Side-chain replacements in a minibinder against a DUF4166 protein

The target is a DUF4166 domain-containing protein from Rhodospirillales, or possibly one domain of it: MSLYRRVLGEKFETLPETLQVAHEFEGQRCLTGRVDVRCSETIIGKVLLRLLKLPRPGVDLTARILLQETGQGERWHREFGDDSFSSRVTPHRAKAGCIVETMGGVSAVVRLTAVPDGLQWNVESLSLLGLPLPHAIAPVTQAEERQIDGRYRFEVVITLPLLGLLISYRGWLQPDSLPAEQRIA

The starting binder is a 67-residue minibinder: DDELTEWERRFFEALGFDEEEFSPDDPEFREFMRAFRAFRRENGSRSPSLIAFYIFALAFARFLRSR

The predicted pose of the binder on its target:
């Protein structure tokens, strides 16, 4: 049973077809497409992005996302242009409808909400290196997956209090015809 | 004071910044470097942890808005 099916239960069946196809798999799923990445232009934001190992800005970059089953959830490996970054995603043990995503020392508790044209991510809490961040100083994340014109599209926008935009990326994906193991090996 | 130390140069290079991305004539860069050096002195002059740098980043952003 895929991660999203476990977390969403019957609501998984209400998702648009392209989202169901993307998240219903055994072993591994490779998605490919294109992405635009925008980043903070401030020096402090640029340094923070590099410390977080997040991708550099670019327009119409190649996008590749590998979803891999693990014992407790999934590993998501993203390649945007020449940059890559990974996260681990697991069901939340106590909150139905929630996942925990961990990336580079950041952990987020995220509520997944099915809507008519997709899936919204609502970050309920964040921790940094195990230390919970009060909402007043935590990054604000807006993220969604949608079906638009028959395509699986995604958008992530992360802003910092007082600093504004840290990073945003948006693009589209489709299932890759090649097995994911061939691309990882 | 306006020139990067060898440590500062290596720190930014390790993060993937080119030397051309740093302009000593840029007021934002000068203000950032002044604050960053003070932050480092208070934290033992080492590479900042992610937590320490995040708190520094918010404090610096608040400082800029108060002006």
């Amino acid at each position: 049973m895929s991660l999203y099916r476990r977390v969403l239960g019957e609501k998984f069946e209400t998702l648009p077809e392209t989202l169901q196809v993307a998240h219903e798999f055994e072993g591994q799923r490779c998605l490919t497409g294109r992405v635009d990445v925008r980043c903070s232009e401030t020096i402090i934001g640029k340094v923070l992005l590099r410390l977080l190992k997040l991708p550099r800005p670019g327009v119409d970059l190649t996008a590749r996302i590998l979803l891999q089953e693990t014992g407790q959830g999934e590993r998501w490996h993203r390649e945007f242009g020449d940059d890559s970054f990974s996260s681990r995603v697991t069901p939340h043990r106590a909150k139905a409808g929630c996942i925990v995503e961990t990336m580079g020392g950041v952990s987020a508790v995220v509520r997944l909400t099915a809507v008519p044209d997709g899936l919204q991510w609502n970050v309920e809490s964040l921790s940094l290196l195990g230390l919970p961040l009060p909402h007043a100083i935590a990054p604000v994340t807006q993220a969604e997956e949608r079906q638009i014109d028959g395509r699986y599209r995604f958008e992530v926008v992360i802003t910092l209090p007082l600093l504004g935009l840290l990073i945003s990326y948006r693009g589209w994906l489709q299932p890759d015809s090649l097995p994911a193991e061939q691309r990882i090996a | 004071d306006d020139e990067l130390t060898e440590w500062e140069r290596r720190f930014f290079e390790a993060l993937g910044f080119d030397e051309e991305e740093f302009s000593p004539d840029d007021p934002e860069f000068r203000e950032f470097m002044r604050a960053f050096r003070a932050f480092r002195r208070e934290n033992g002059s080492r590479s900042p942890s992610l937590i320490a740098f995040y708190i520094f980043a918010l404090a610096f952003a608040r400082f800029l808005r108060s002006r």

The site is largely hydrophobic. A target helix supplies Ile43, Ile44, Lys46, Val47, Leu48, Arg50, Leu51 and Leu52, while nearby strands and loops add Leu128, Leu129, Leu131, Ile137, Pro139, Leu160, Leu162 and Leu163. The binder's first two helices and the loop between them meet the target helix, and its third helix reaches across both regions. All structures and changes in binding described here come from computation, not experiment.

Each design is compared with the template, meaning the best design so far, which at first is the starting binder.

The first design, L15M+F53I, is predicted to bind much more weakly. In the template, binder Leu15 in the first helix rests against target Arg50 and Leu51, and its backbone hydrogen-bonds to Arg50. Binder Phe53 in the third helix covers target Ile44, Val47, Leu48 and Leu51. The variant has no reliable placement on the target. Methionine is more flexible than leucine and isoleucine is smaller than phenylalanine, so either could loosen the fit.

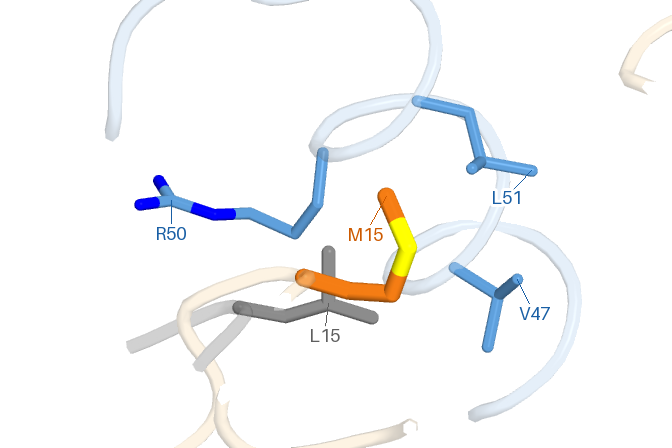
L15M beside target Val47, Arg50 and Leu51, with the old side chain in gray, the new one in orange and target residues in blue. Only one of the repeated predictions is pictured each time, with dashes for its possible hydrogen bonds; some don't hold up in repeat predictions, and the text doesn't count them.

With S45L, predicted affinity is far lower. Binder Ser45 lies in the loop before the third helix and makes no lasting contact with the target, yet the variant's binding mode is uncertain. The contacts do not explain this, though the loop's shape may depend on a small polar residue.

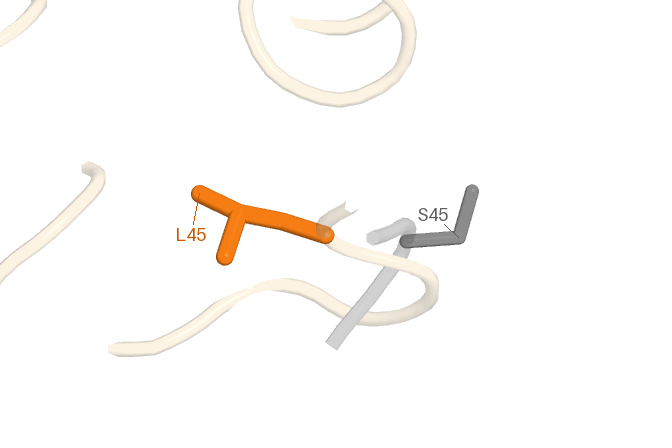
S45L overlaid on the template's pose, with no target residue near enough to draw.

L15R+A61G is predicted to be strongly deleterious, and no dependable complex emerges. Arginine at binder position 15 would bring a positive charge up to target Arg50. Glycine at 61, in the third helix, removes the methyl group that touches target Leu162 and Leu163, and it also tends to destabilize helices. The pair does not show which matters more.

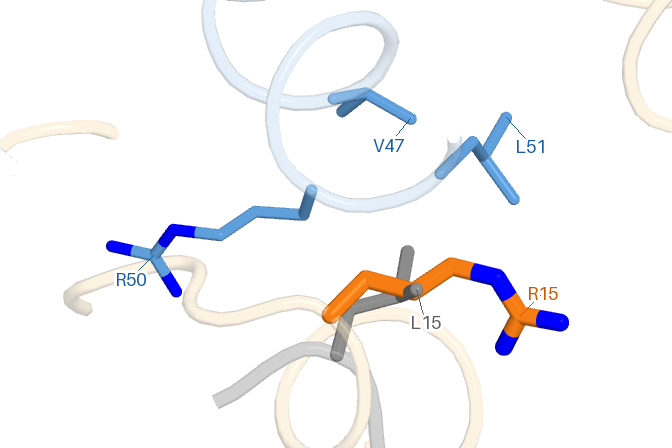
L15R on the template's pose, near target Val47, Arg50 and Leu51.

The replacement R65A is predicted to weaken binding greatly. Binder Arg65, near the end of the third helix, lies against target Leu162 and hydrogen-bonds to its backbone. The variant's position is unresolved, but alanine is probably too short to reach that loop and has no side-chain donor to offer it.

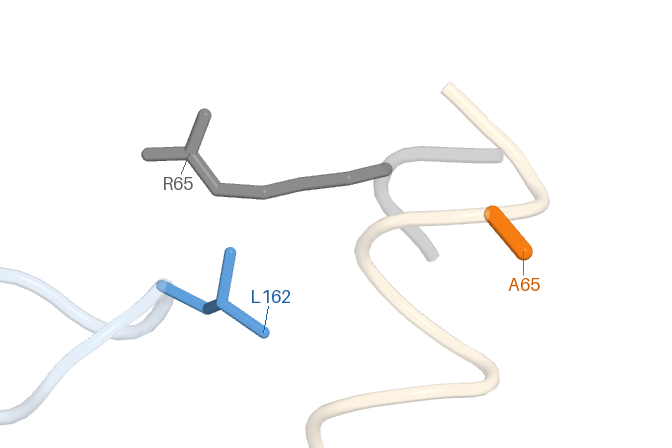
R65A next to target Leu162, superimposed on the template's pose.

For E28Q+F56K, predicted affinity is again much lower, with no trustworthy pose. Binder Glu28 in the second helix touches target Ile43 and hydrogen-bonds to its backbone, while binder Phe56 in the third helix contacts target Ile44. Glutamine loses the negative charge and may accept that bond less well, and lysine puts a charge where a ring meets a nonpolar surface. Either could be responsible.

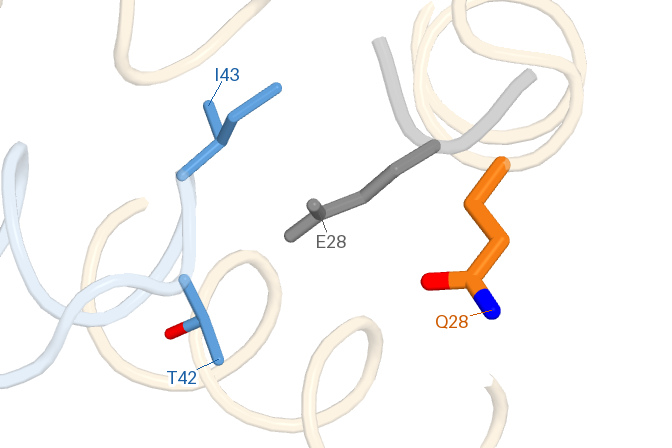
E28Q placed on the template's pose beside target Thr42 and Ile43.

The design I51L+F60R is predicted to bind more tightly. Both positions are in the binder's third helix. Ile51 touches target Leu128, Leu129 and Leu131, whereas the new leucine keeps the first two. Arg60 contacts target Ile44 as the phenylalanine did, and the backbone hydrogen bond from binder Gly16 to target Arg50 disappears. These contacts do not account for the gain. Leucine suits a helix better than isoleucine, and arginine can lay its aliphatic stem on Ile44 with its charge in water, but neither replacement can be credited alone. This design becomes the template.

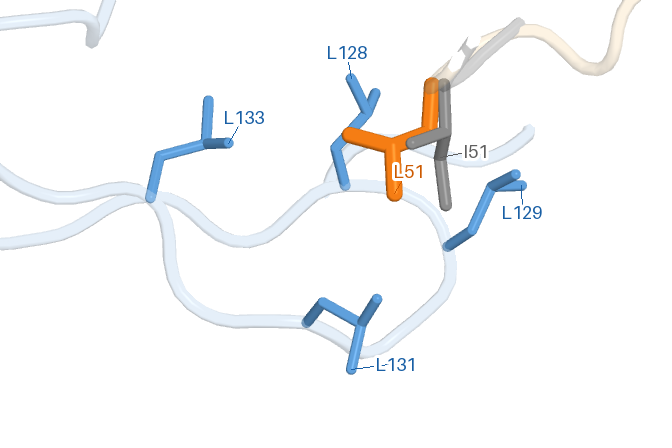
I51L among target Leu128, Leu129, Leu131 and Leu133.

G16E+Y54M is predicted to bind far more weakly. Binder Gly16, in the loop after the first helix, only grazes target Arg50; glutamate there gains a salt bridge and a backbone hydrogen bond with target Arg56. Binder Tyr54 in the third helix contacts target Leu48, Leu128, Pro139 and Leu160 and hydrogen-bonds to the backbone of Ile137. Methionine retains only Pro139, and binder Leu51 also loses target Leu129. The loss of the ring and hydroxyl plausibly outweighs the new salt bridge, although replacing a loop glycine may carry its own cost.

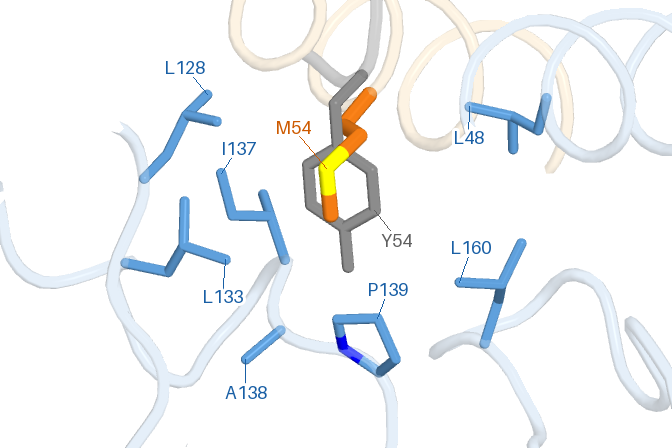
Y54M with target Leu48, Leu128, Ile137, Pro139, Leu160 and their neighbors.

Predicted affinity is far lower for L15W+R62D, whose bound arrangement is uncertain. Tryptophan may be too bulky for the place of binder Leu15 against target Arg50 and Leu51. Binder Arg62 in the third helix leans on target Leu162, and a short, charged aspartate would make a poor substitute for its long stem.

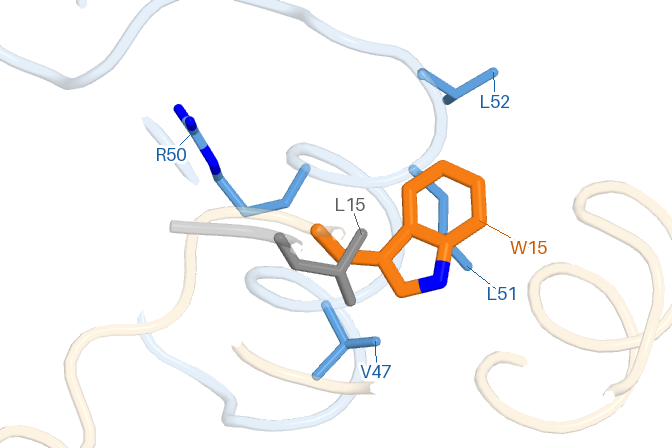
L15W laid over the template's pose, by target Val47, Arg50, Leu51 and Leu52.

R60F+R65A is predicted to be highly deleterious and yields no credible pose. It restores the original phenylalanine at binder position 60, where arginine touches target Ile44, and removes the side chain of binder Arg65 from target Leu162. Since R65A alone has a similar effect in the starting binder, this says little about position 60.

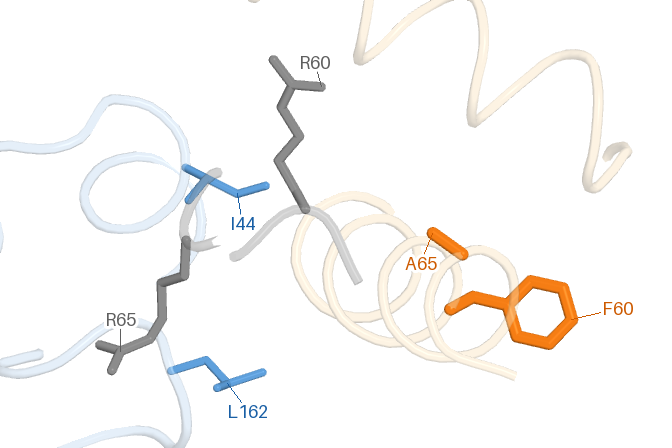
R60F and R65A on the template's pose, with target Ile44 and Leu162.

With F32L, the binder is predicted to bind much more weakly. Binder Phe32 in the second helix spans target Ile43, Ile44 and Val47, but leucine reaches only the two isoleucines. Binder Phe17, in the preceding loop, loses target Lys46, Val47 and Arg50, while binder Phe11 picks up target Leu51 and binder Phe22 picks up Lys46. The ring at 32 appears to organize the surrounding aromatics, and the new contacts seem not to compensate.

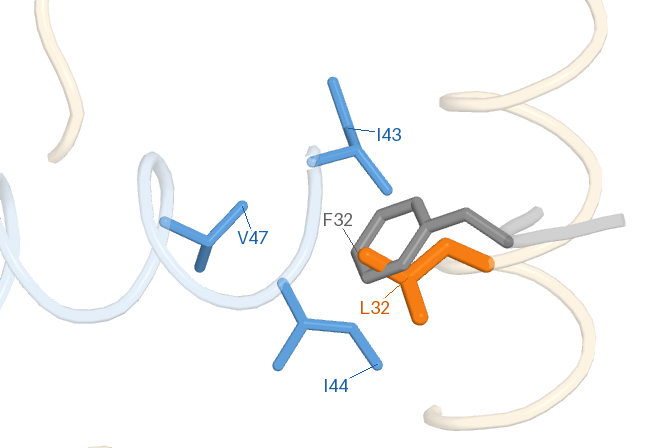
F32L against target Ile43, Ile44 and Val47.

S49D+Y54D lowers predicted affinity sharply and leaves the pose in doubt. Binder Ser49, just before the third helix, only brushes target Leu129, whereas binder Tyr54 is surrounded by nonpolar target residues. Aspartate at 54 would bury a charge there and be too short for the bond to Ile137. That is the likelier cause, though it is not isolated.

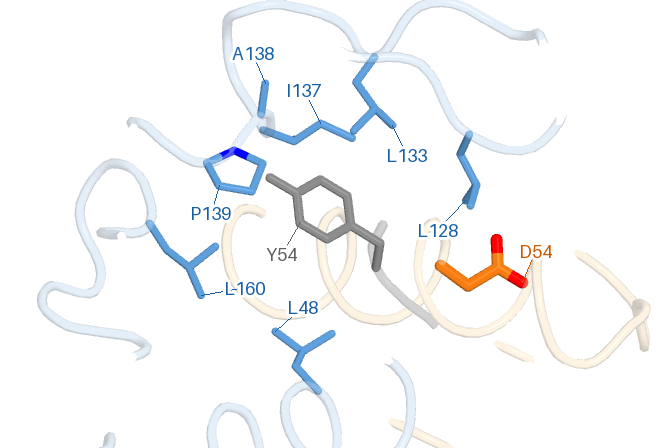
Y54D amid target residues including Leu48, Leu128, Ile137, Pro139 and Leu160.

L51M is predicted to be about neutral. Methionine at binder position 51 keeps target Leu128 and trades Leu129 for Leu133, while binder Tyr54 loses its contact with Leu128. This cluster of leucines seems to accept more than one aliphatic shape. The template keeps leucine.

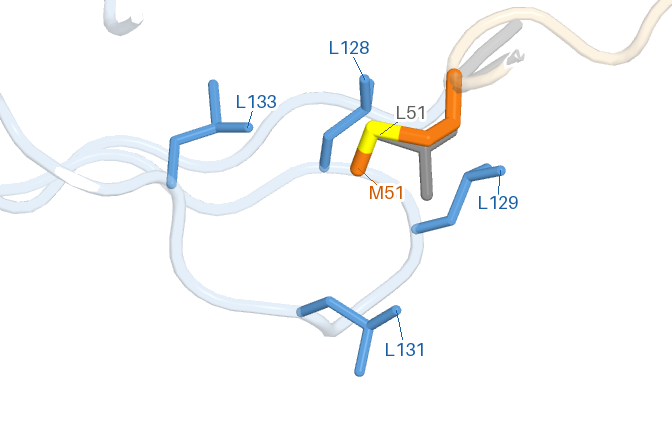
L51M facing target Leu128, Leu129, Leu131 and Leu133.

The pair F32W+L50I is predicted to bind far more weakly, and its placement cannot be trusted. Tryptophan enlarges the ring that binder Phe32 sets on target Ile43, Ile44 and Val47. Binder Leu50 in the third helix touches target Leu52 and Leu128, and isoleucine moves its branch toward the backbone. Both remain hydrophobic, so shape is the likely problem at one or both positions.

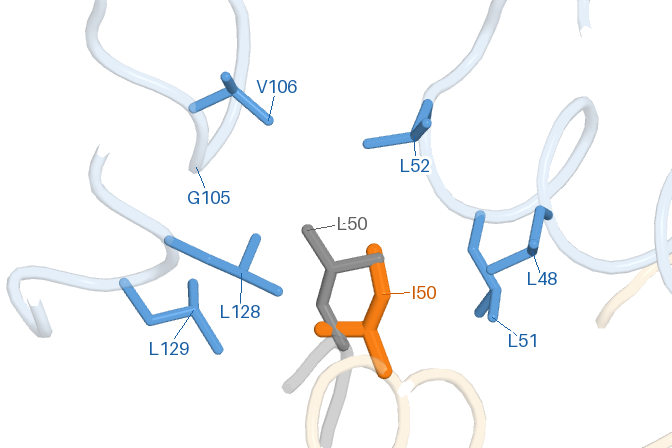
L50I near target residues including Leu48, Leu51, Leu52, Val106, Leu128 and Leu129.

For L15E, predicted affinity is much lower, with no well-defined complex. Glutamate might be expected to pair with target Arg50, but binder Leu15 also covers target Leu51. Nonpolar packing there seems to matter more than complementary charge.

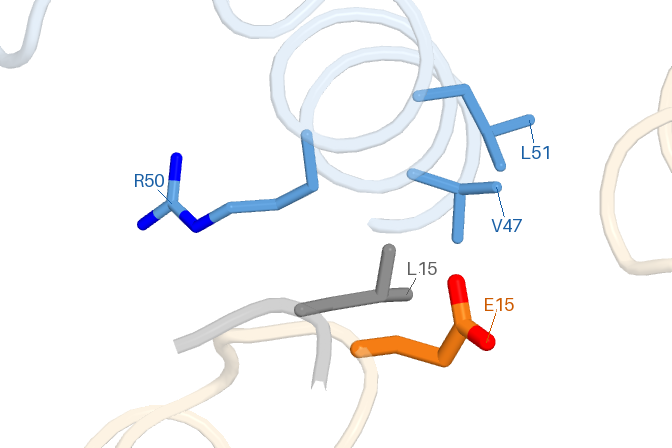
L15E beside target Val47, Arg50 and Leu51.

F12Q+A61G is predicted to be severely deleterious, again without a reliable pose. Binder Phe12 in the first helix makes only marginal contact with target Val47, but it may support the binder's own core in a way glutamine cannot. Glycine again strips the methyl group of binder Ala61 from target Leu162 and Leu163. A61G has no test on its own, so its share is unknown.

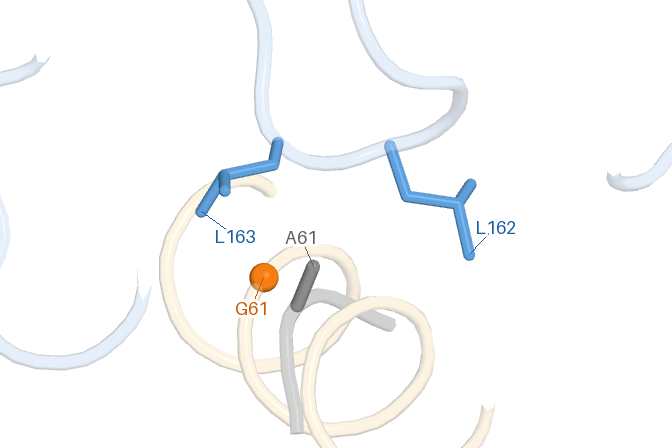
A61G next to target Leu162 and Leu163.

With F29V, predicted affinity is higher. Valine at binder position 29, in the second helix, touches target Ile43 just as phenylalanine did. Elsewhere, binder Phe12 now settles against target Val47, and binder Gly16 regains its backbone hydrogen bond to target Arg50. The smaller side chain may let the first helix and its loop sit closer to the target. F29V joins the template.

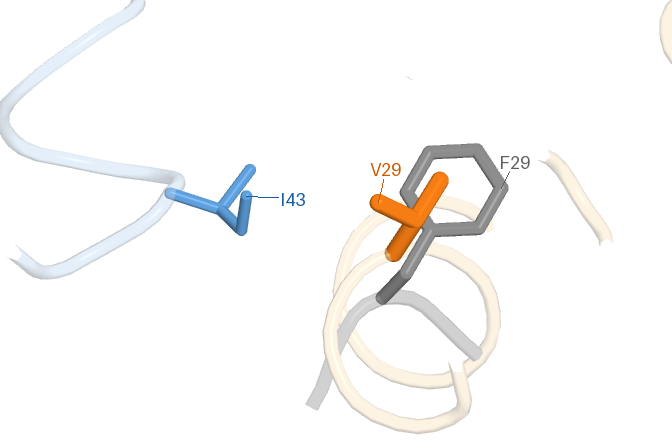
F29V beside target Ile43.

L15R on its own is predicted to bind much more weakly, and the variant has no convincing pose. Binder Leu15 normally rests on target Arg50 and Leu51, so arginine probably both repels the former and covers the latter poorly. As with glutamate, a charge appears unwelcome here.

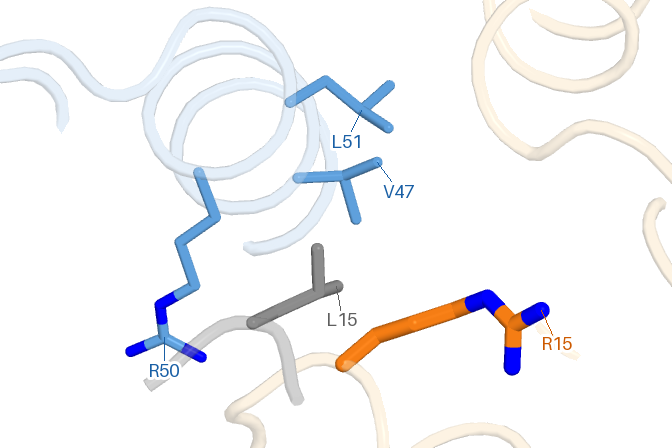
L15R superimposed on the template's pose, with target Val47, Arg50 and Leu51.

The best design overall carries F29V+I51L+F60R and is predicted to bind far more tightly than the starting binder: DDELTEWERRFFEALGFDEEEFSPDDPEVREFMRAFRAFRRENGSRSPSLLAFYIFALARARFLRSR

Its modelled interface is well defined and includes a salt bridge from binder Glu21 to target Arg50. Binder Arg65 still touches target Leu162, though without the hydrogen bond, so its packing may be the more important contribution.

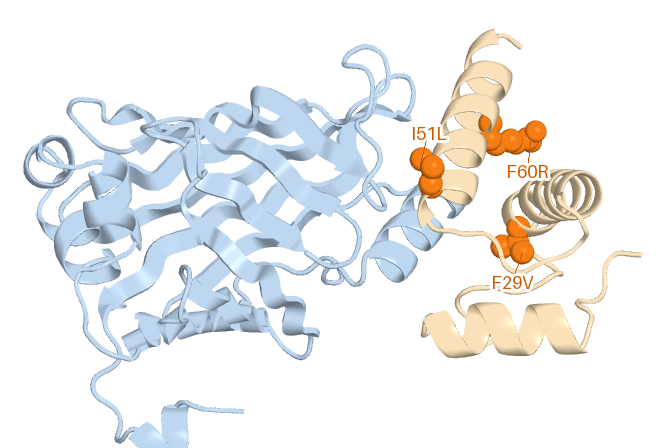
The final complex, with the target in pale blue, the binder in pale orange and the side chains that differ from the start as orange spheres.

For this target, the predictions favor closely fitted hydrophobic side chains. Along the target helix they favor leucine at binder position 15, phenylalanine at 32, and valine over phenylalanine at 29. Toward the target's strands and loops they favor leucine or methionine at 51 and a long side chain such as arginine at 65. Tyr54, with both a ring and a hydroxyl, appears central, although the evidence comes from paired replacements. The same caution applies to keeping binder Phe12, Glu28, Leu50, Phe53, Phe56, Ala61 and Arg62, and to choosing arginine at 60. The predictions argue against either charge at 15, leucine at 32 or in the loop at 45, and alanine at 65, and they suggest that a new salt bridge is a poor trade for well-fitted nonpolar contact.